The site considered here on histidinol-phosphatase poses a mixed chemical problem. Nonpolar side chains lie among glycine-rich loops with exposed backbone, and charges of both signs sit close by. A binder that displaces water from such a surface has to make up for the polar interactions it removes. We follow a ranked series of variants of a 121-residue nanobody against it.

Target sequence: MAAQAARLEADIALAQALADASGRAIRPYFRAAFDQQVKSDASPVTQADREAEAAIRALLERERPQDGIIGEEYGEERADAERVWVLDPIDGTRSFIAGRPIFGTLIALLEQGRPILGVIDQPISGERWIGAVGRSTLLNGAPVRSRRDRPLNQAIFATTAPWFCPAFETLQQKTGDTLLGGDCYNYALLASGQVDLVIEEGLKLYDYAALVPVVEGAGGVMTDWSGAPLGLGGSGQVVAAANVALLAEALPLLESSRN

Starting nanobody: EVQLVESGGGVVQPGGSLRLSCAASGFDFRFANMYWYRQAAGIERELIASINPYNVTDYVDSVKGRFTISRDNSENTMYLQMNSLRAEDTGLYYCAAKETNLLTSESTTYWGQGTLVTVSS

This is the structural model for those sequences.
Amino acid sequence: MAAQAARLEADIALAQALADASGRAIRPYFRAAFDQQVKSDASPVTQADREAEAAIRALLERERPQDGIIGEEYGEERADAERVWVLDPIDGTRSFIAGRPIFGTLIALLEQGRPILGVIDQPISGERWIGAVGRSTLLNGAPVRSRRDRPLNQAIFATTAPWFCPAFETLQQKTGDTLLGGDCYNYALLASGQVDLVIEEGLKLYDYAALVPVVEGAGGVMTDWSGAPLGLGGSGQVVAAANVALLAEALPLLESSRN
Amino acid sequence: EVQLVESGGGVVQPGGSLRLSCAASGFDFRFANMYWYRQAAGIERELIASINPYNVTDYVDSVKGRFTISRDNSENTMYLQMNSLRAEDTGLYYCAAKETNLLTSESTTYWGQGTLVTVSS
Repeated sequence: MAAQAARLEADIALAQALADASGRAIRPYFRAAFDQQVKSDASPVTQADREAEAAIRALLERERPQDGIIGEEYGEERADAERVWVLDPIDGTRSFIAGRPIFGTLIALLEQGRPILGVIDQPISGERWIGAVGRSTLLNGAPVRSRRDRPLNQAIFATTAPWFCPAFETLQQKTGDTLLGGDCYNYALLASGQVDLVIEEGLKLYDYAALVPVVEGAGGVMTDWSGAPLGLGGSGQVVAAANVALLAEALPLLESSRN
Repeated sequence: EVQLVESGGGVVQPGGSLRLSCAASGFDFRFANMYWYRQAAGIERELIASINPYNVTDYVDSVKGRFTISRDNSENTMYLQMNSLRAEDTGLYYCAAKETNLLTSESTTYWGQGTLVTVSS
């Protein structure tokens, strides 16, 4: 018990160091000057993504050489290990390209597939959400929580784009307000009590693994569109709700769209 | 083998209190979403309280303010403190568990056998 708590503290500290390394790699490319862009064969976002994931992986190989890694840019390494880090250094590449600071670095640690912790880090604004098993979600060290007891017709619904949400028009009509854009940042805002419902499809493991501990540690709930726990084998259909009652109101509206 | 064993049920007068326990084994309790369900005679089993791995709790309106769900991960045990009991709280109380696993496509709910609570004047 004391050993498990100490291990979790070490895991959280490492995850923060990974986010720091990712941020250092990313910041020079954000809204970069013309001369920097001309010197690269790859786009700035592709180069930032590669350098950030490489920096994260270098630190993991040094500190946790037995842990597995699943990342968008460089794929899998030791993915059958007991402990696996899941990485997406730039979630929200369109926001990054447009110079909007609402993309995020996503870092998760899974133990036998179970999410131990997740980090949503915005390296431009300096906002960092951390969710970890047994703990409340923290934004820059301060507790945050999702909004409680807000009914569907008063909820703020967010999705990155209407084409990622077949039920978009129905949700727009039945909720209190609709926000477009935001990718992983929408889930961070849900954890912070500013957004009530996030619905979209097409997410890969590295797009949602870090979001689960952050949202659920703040009092929200994340499921697929059937209300089942997220996992492999689905189409990446994800709903995050500020509370279970709101999820129950939303799920029937997704019924005809489920894969 | 997964086991959920409820205890603490009994006969109590209206206004009285009971504390239910659910002892769990055979899975990693730390990652389980834990639930209390109640089944009255002739009625479908209903969810009444839940607690997730982050200690976030939820209740149905009929028990808010009277029931408190909690968990002790060091003992692999979930509790339900029931105060101000009413006749309509009579029923069979079940614990249930679901694990979150992001690397599987299967979801299993584990159930206990239930403990009987009778509130009688």

All structures and outcomes here are computed, not measured, with each effect coming from a comparison of predicted interfaces. Each step makes one swap in the parent sequence, meaning the best design so far. Residues are numbered sequentially along each chain, without an antibody numbering scheme.

## Step 1: Leu102Val

With Leu102Val in CDR3, the modelled interface deteriorates. The leucine lies against the target's Leu110, Pro115, Ala209 and Leu230, and its backbone hydrogen bonds to that of Gly113. Valine keeps this bond but no longer reaches Ala209 or Leu230, while a backbone bond to target Leu232 passes from binder Thr104 to Val102. The shorter side chain probably underfills the nonpolar patch, despite new contacts elsewhere. Leu102 stays.

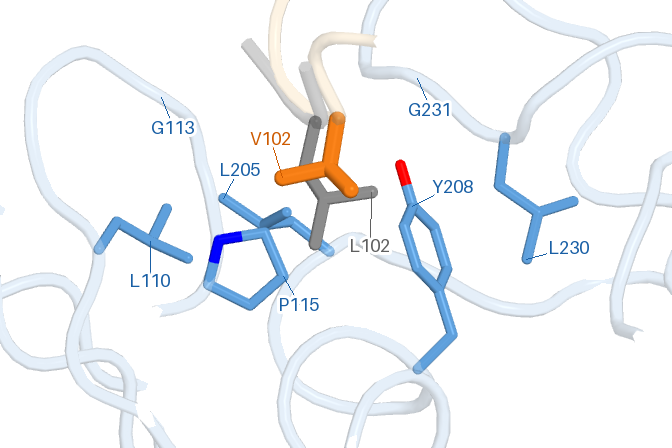
Leu102Val, with the old side chain gray, the new one orange and target residues blue, including Leu110, Pro115 and Leu230. Only one of the repeated predictions is pictured each time, with dashes for its possible hydrogen bonds; the text goes by what most predictions agree on, which may be fewer bonds.

## Step 2: Glu99Gln

Glu99Gln, also in CDR3, is expected to hurt. Glutamate forms a salt bridge with target Arg114, whereas glutamine only grazes it. The two side chains are nearly the same size, so the missing charge is the likely cause, and we keep the glutamate.

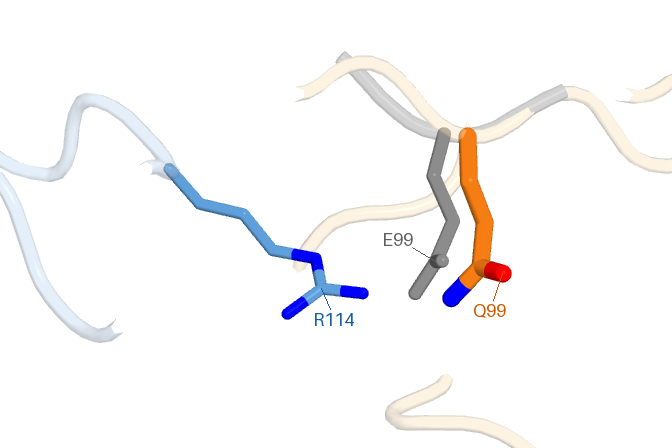
Glu99Gln beside target Arg114.

## Step 3: Leu103Lys

The CDR3 swap Leu103Lys makes the modelled interface deteriorate sharply. Leucine rests on target Leu110, Gly113 and Leu232. Lysine still meets Leu110 and Gly113 and adds a hydrogen bond to the backbone of target Ala79, but it loses Leu232. That bond seems poor compensation for bringing a charge to a greasy surface, and the leucine remains.

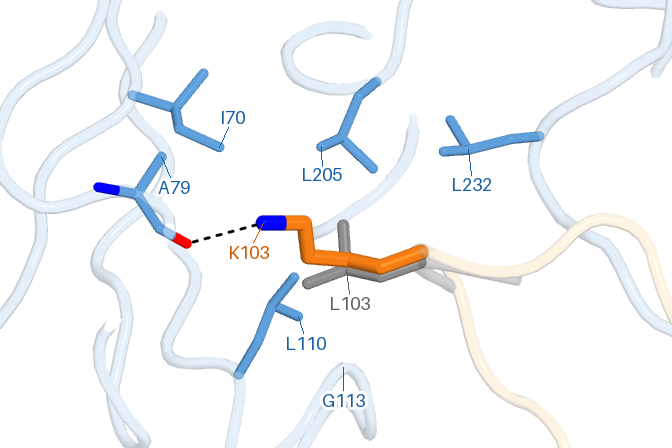
Leu103Lys among target residues including Ala79, Leu110, Gly113 and Leu232.

## Step 4: Tyr54Ile

In CDR2, Tyr54Ile is expected to hurt badly. The tyrosine spans the target's loop around Ala132 and Val133 and the helix carrying Pro213, Glu216 and Gly217. The isoleucine variant cannot be placed reliably, so its contacts are unknown. Plausibly a short, branched side chain cannot cover what a flat ring does. The parent sequence is unchanged.

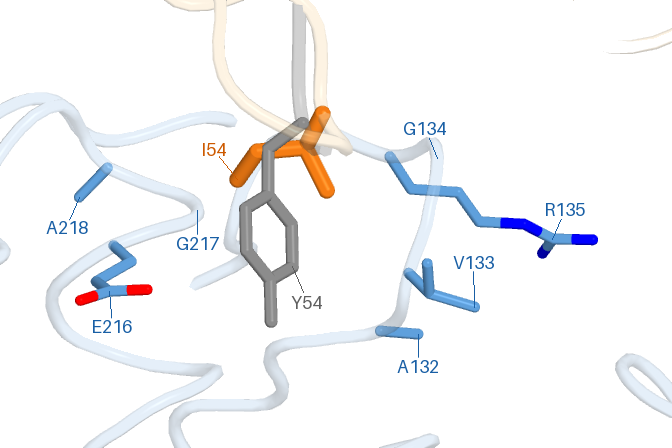
Tyr54Ile laid onto the parent's pose, near target Ala132, Val133, Glu216 and Gly217.

## Step 5: Thr100Glu

After Thr100Glu in CDR3, the modelled interface deteriorates greatly. Threonine sits against target Pro115, but glutamate only brushes Pro229, and the nanobody shifts. Binder Glu99 loses its salt bridge to Arg114, and binder Asn101 its hydrogen bond to the backbone of target Gln112, although CDR2 picks up contacts. A longer, charged side chain may be unable to settle where threonine does, unseating its neighbours. Thr100 is retained.

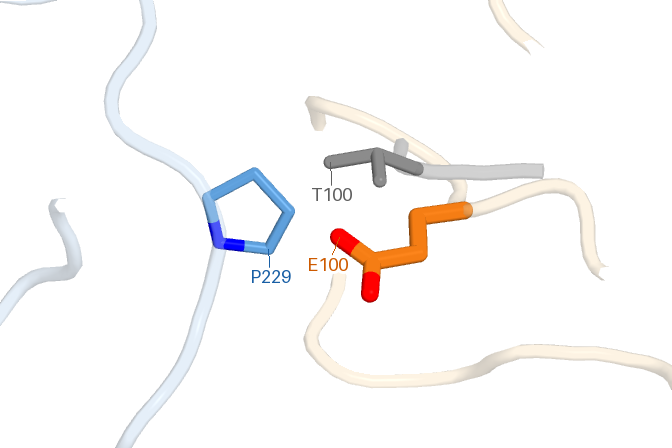
Thr100Glu near target Pro229, with the old binder laid onto the new pose.

## Step 6: Asn55Thr

Asn55Thr in CDR2 leaves the modelled interface essentially unchanged. Asparagine makes only glancing contact with target Gly134, and threonine finds no consistent partner, so neither appears to contribute much. The parent sequence keeps Asn55.

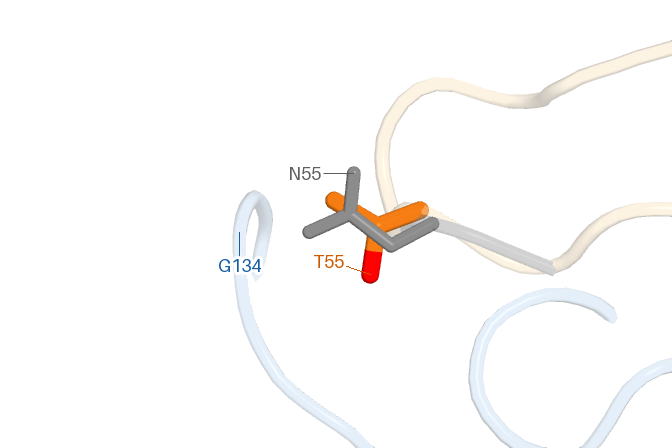
Asn55Thr beside target Gly134.

## Step 7: Arg30Leu

The CDR1 swap Arg30Leu is expected to hurt severely. Arginine pairs with target Glu111, and with leucine the prediction settles on no trustworthy arrangement. Binder Asp28 also lies near Glu111, so removing the positive charge may both break a salt bridge and leave the repulsion between those acids unrelieved. Arg30 stays.

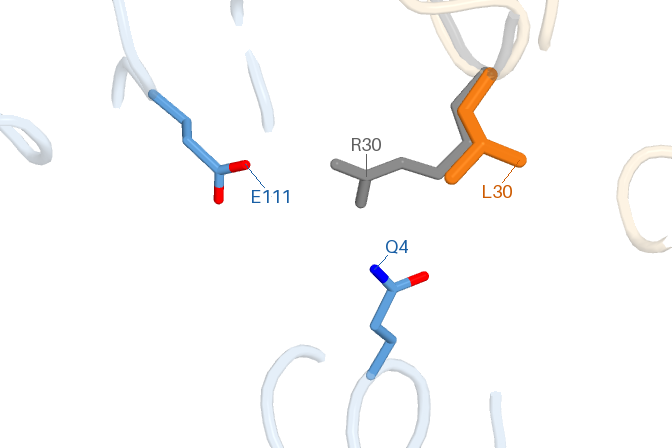
Arg30Leu superposed on the parent's pose, with target Gln4 and Glu111.

## Step 8: Phe31Asp

With Phe31Asp, next along CDR1, the modelled interface deteriorates steeply. The phenyl ring lies against target Arg114, Pro115, Ile116 and Val133, while the aspartate variant has no dependable pose. Although an arginine is nearby, the patch is mostly nonpolar and probably suits a small, strongly hydrated carboxylate poorly. We keep phenylalanine.

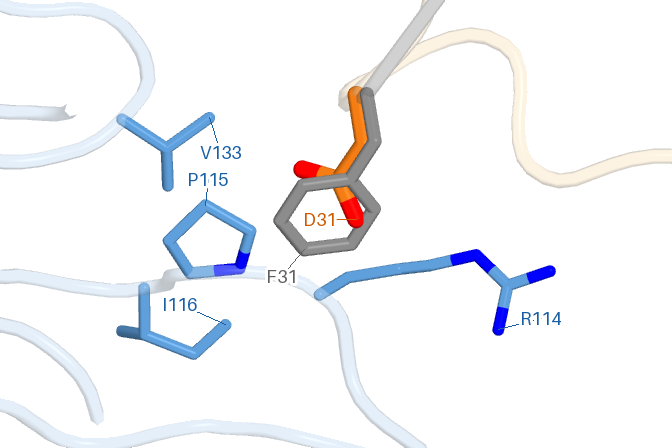
Phe31Asp laid onto the parent's pose, with target Arg114, Pro115, Ile116 and Val133.

## Step 9: Tyr54Trp

Tyr54Trp in CDR2 is expected to hurt a great deal. Tryptophan keeps the tyrosine's partners, adds target Gly134 and Arg135, and hydrogen bonds to the backbone of Ala132. Elsewhere, binder Asp58 gains contact with target Val244, but binder Arg30 loses its salt bridge and binder Pro53 its backbone bond to Gly134. The larger ring seems to fit at the expense of other interactions. Taken with isoleucine, this suggests a narrow tolerance for size and shape, and Tyr54 remains.

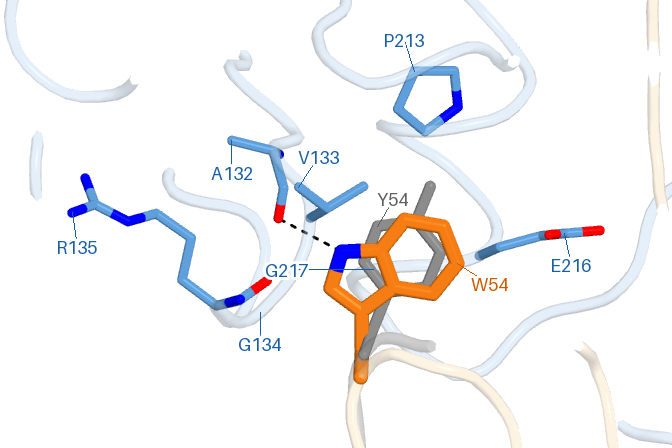
Tyr54Trp with target Ala132 through Arg135, Pro213, Glu216 and Gly217.

## Step 10: Ser105Gly

With Ser105Gly in CDR3, the modelled interface improves. Serine skims target Leu232 and Gly233, and glycine lies just as lightly along Pro229, Leu230 and Gly231. Binder Thr100 now meets Pro229 and binder Val56 meets target Gly217, while binder Thr104 gives up its backbone bond to Leu232. Glycine allows backbone angles that other residues disfavor, which may let the loop seat itself better. Gly105 enters the parent sequence.

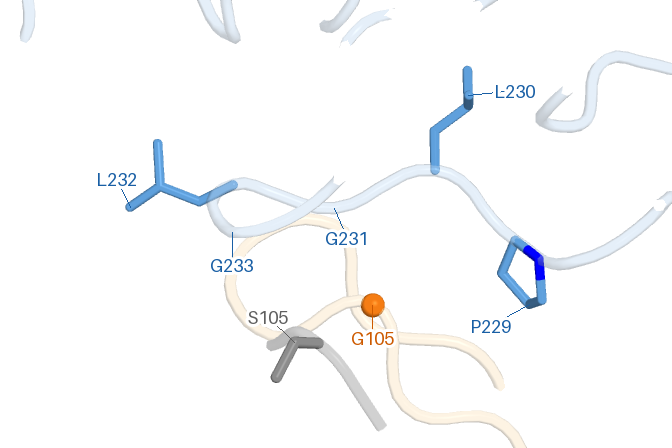
Ser105Gly alongside the target stretch from Pro229 to Gly233.

## Step 11: Phe31Met

Phe31Met in CDR1 is expected to hurt heavily. Methionine touches the same target residues as phenylalanine, namely Arg114, Pro115, Ile116 and Val133, and only the contact between binder Val56 and target Gly217 disappears. The contacts do not explain so large an effect. Since aspartate also fares poorly, a rigid aromatic face may be what matters here. Phe31 is kept.

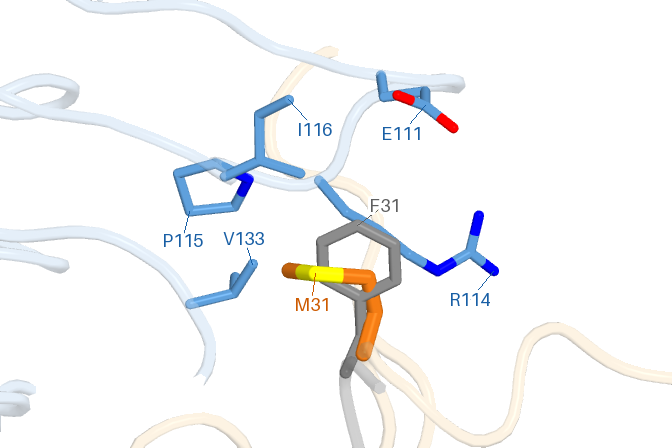
Phe31Met with target Glu111, Arg114, Pro115, Ile116 and Val133.

## Step 12: Asn52Tyr

Following Asn52Tyr in CDR2, the modelled interface deteriorates drastically. Asparagine hydrogen bonds to the backbone of target Glu216, and the tyrosine variant's position is too uncertain to interpret. A bulky ring probably cannot fit where a small amide approaches the main chain so closely. Asn52 stays.

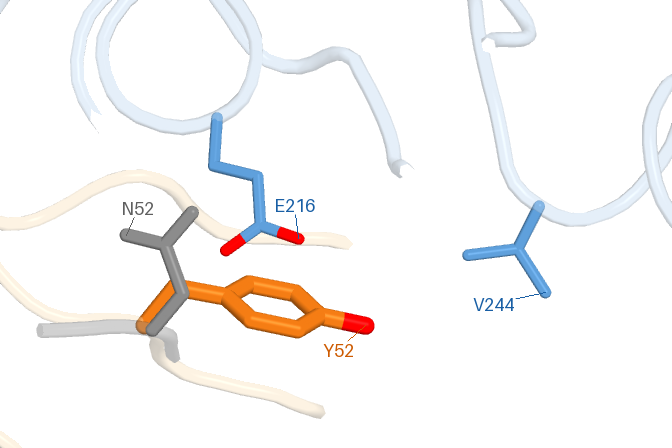
Asn52Tyr overlaid on the parent's pose, near target Glu216 and Val244.

## Step 13: Asp58Glu

Asp58Glu, again in CDR2, is expected to hurt greatly. Aspartate forms a salt bridge with target Arg148. Glutamate carries the same charge, yet yields no reliable complex. The extra methylene may spoil the geometry of the pair, though without a pose that remains a guess. We retain the aspartate.

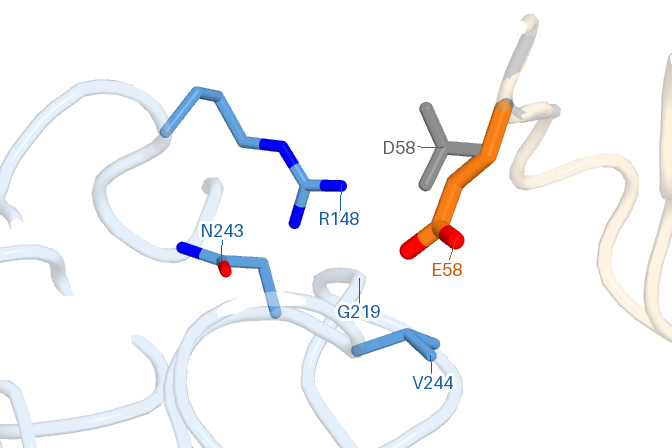
Asp58Glu laid onto the parent's pose, with target Arg148, Gly219, Asn243 and Val244.

## Step 14: Pro53Met

The CDR2 swap Pro53Met is expected to help. Proline contributes a backbone hydrogen bond to target Gly134. Methionine preserves it and also lays its side chain against Val133, while binder Phe31 gains contact with target Glu111. The benefit plausibly comes from covering more nonpolar surface without disturbing the backbone pairing. Met53 is carried forward.

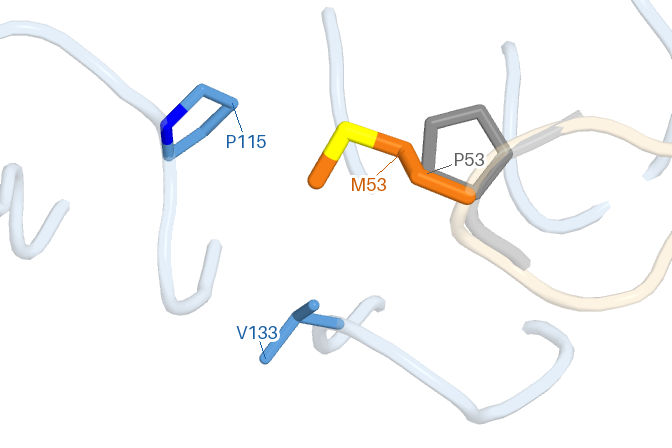
Pro53Met with target Pro115 and Val133.

## The resulting design

The best design of the series combines Ser105Gly and Pro53Met. Its interface is predicted with confidence and ranks far above that of the starting nanobody.

Final nanobody: EVQLVESGGGVVQPGGSLRLSCAASGFDFRFANMYWYRQAAGIERELIASINMYNVTDYVDSVKGRFTISRDNSENTMYLQMNSLRAEDTGLYYCAAKETNLLTGESTTYWGQGTLVTVSS

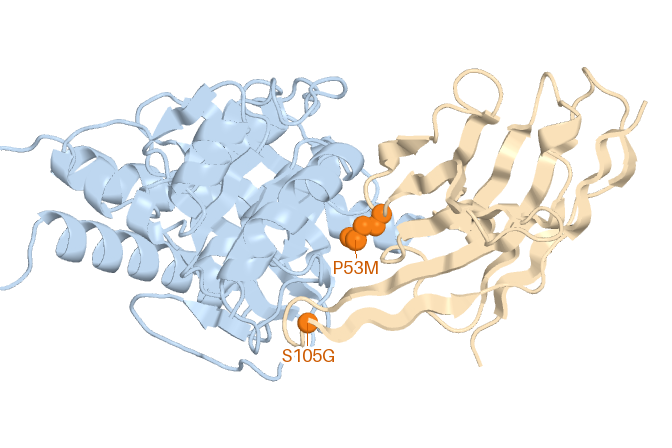
The whole final complex, with the target pale blue, the binder pale orange and the changed positions, Pro53Met and Ser105Gly, as orange spheres.

## What this target wants from a binder

The predictions favor closely fitted nonpolar side chains supported by well-placed charges. On the binder, that means phenylalanine at 31 against the target's Ile116 and Val133, tyrosine at 54 between the Val133 loop and the Glu216 helix, and leucines at 102 and 103 over the surface around Leu110, Pro115 and Ala209. Methionine at 53 extends the cover of Val133.

The preferred salt bridges run from binder Arg30, Asp58 and Glu99 to target Glu111, Arg148 and Arg114, respectively. Compact residues are favored at other binder positions: asparagine at 52 to bond with the target's backbone, threonine at 100, and glycine at 105, perhaps for loop freedom. Position 55 accepts asparagine or threonine about equally.

The predictions argue against removing the paired charges, putting charge on the nonpolar patches, shortening residue 102 or enlarging residues 52 and 54. Even swaps that look conservative, such as Asp58Glu, Tyr54Trp and Phe31Met, are expected to hurt badly, so this site appears to select for length and shape as well as chemical class.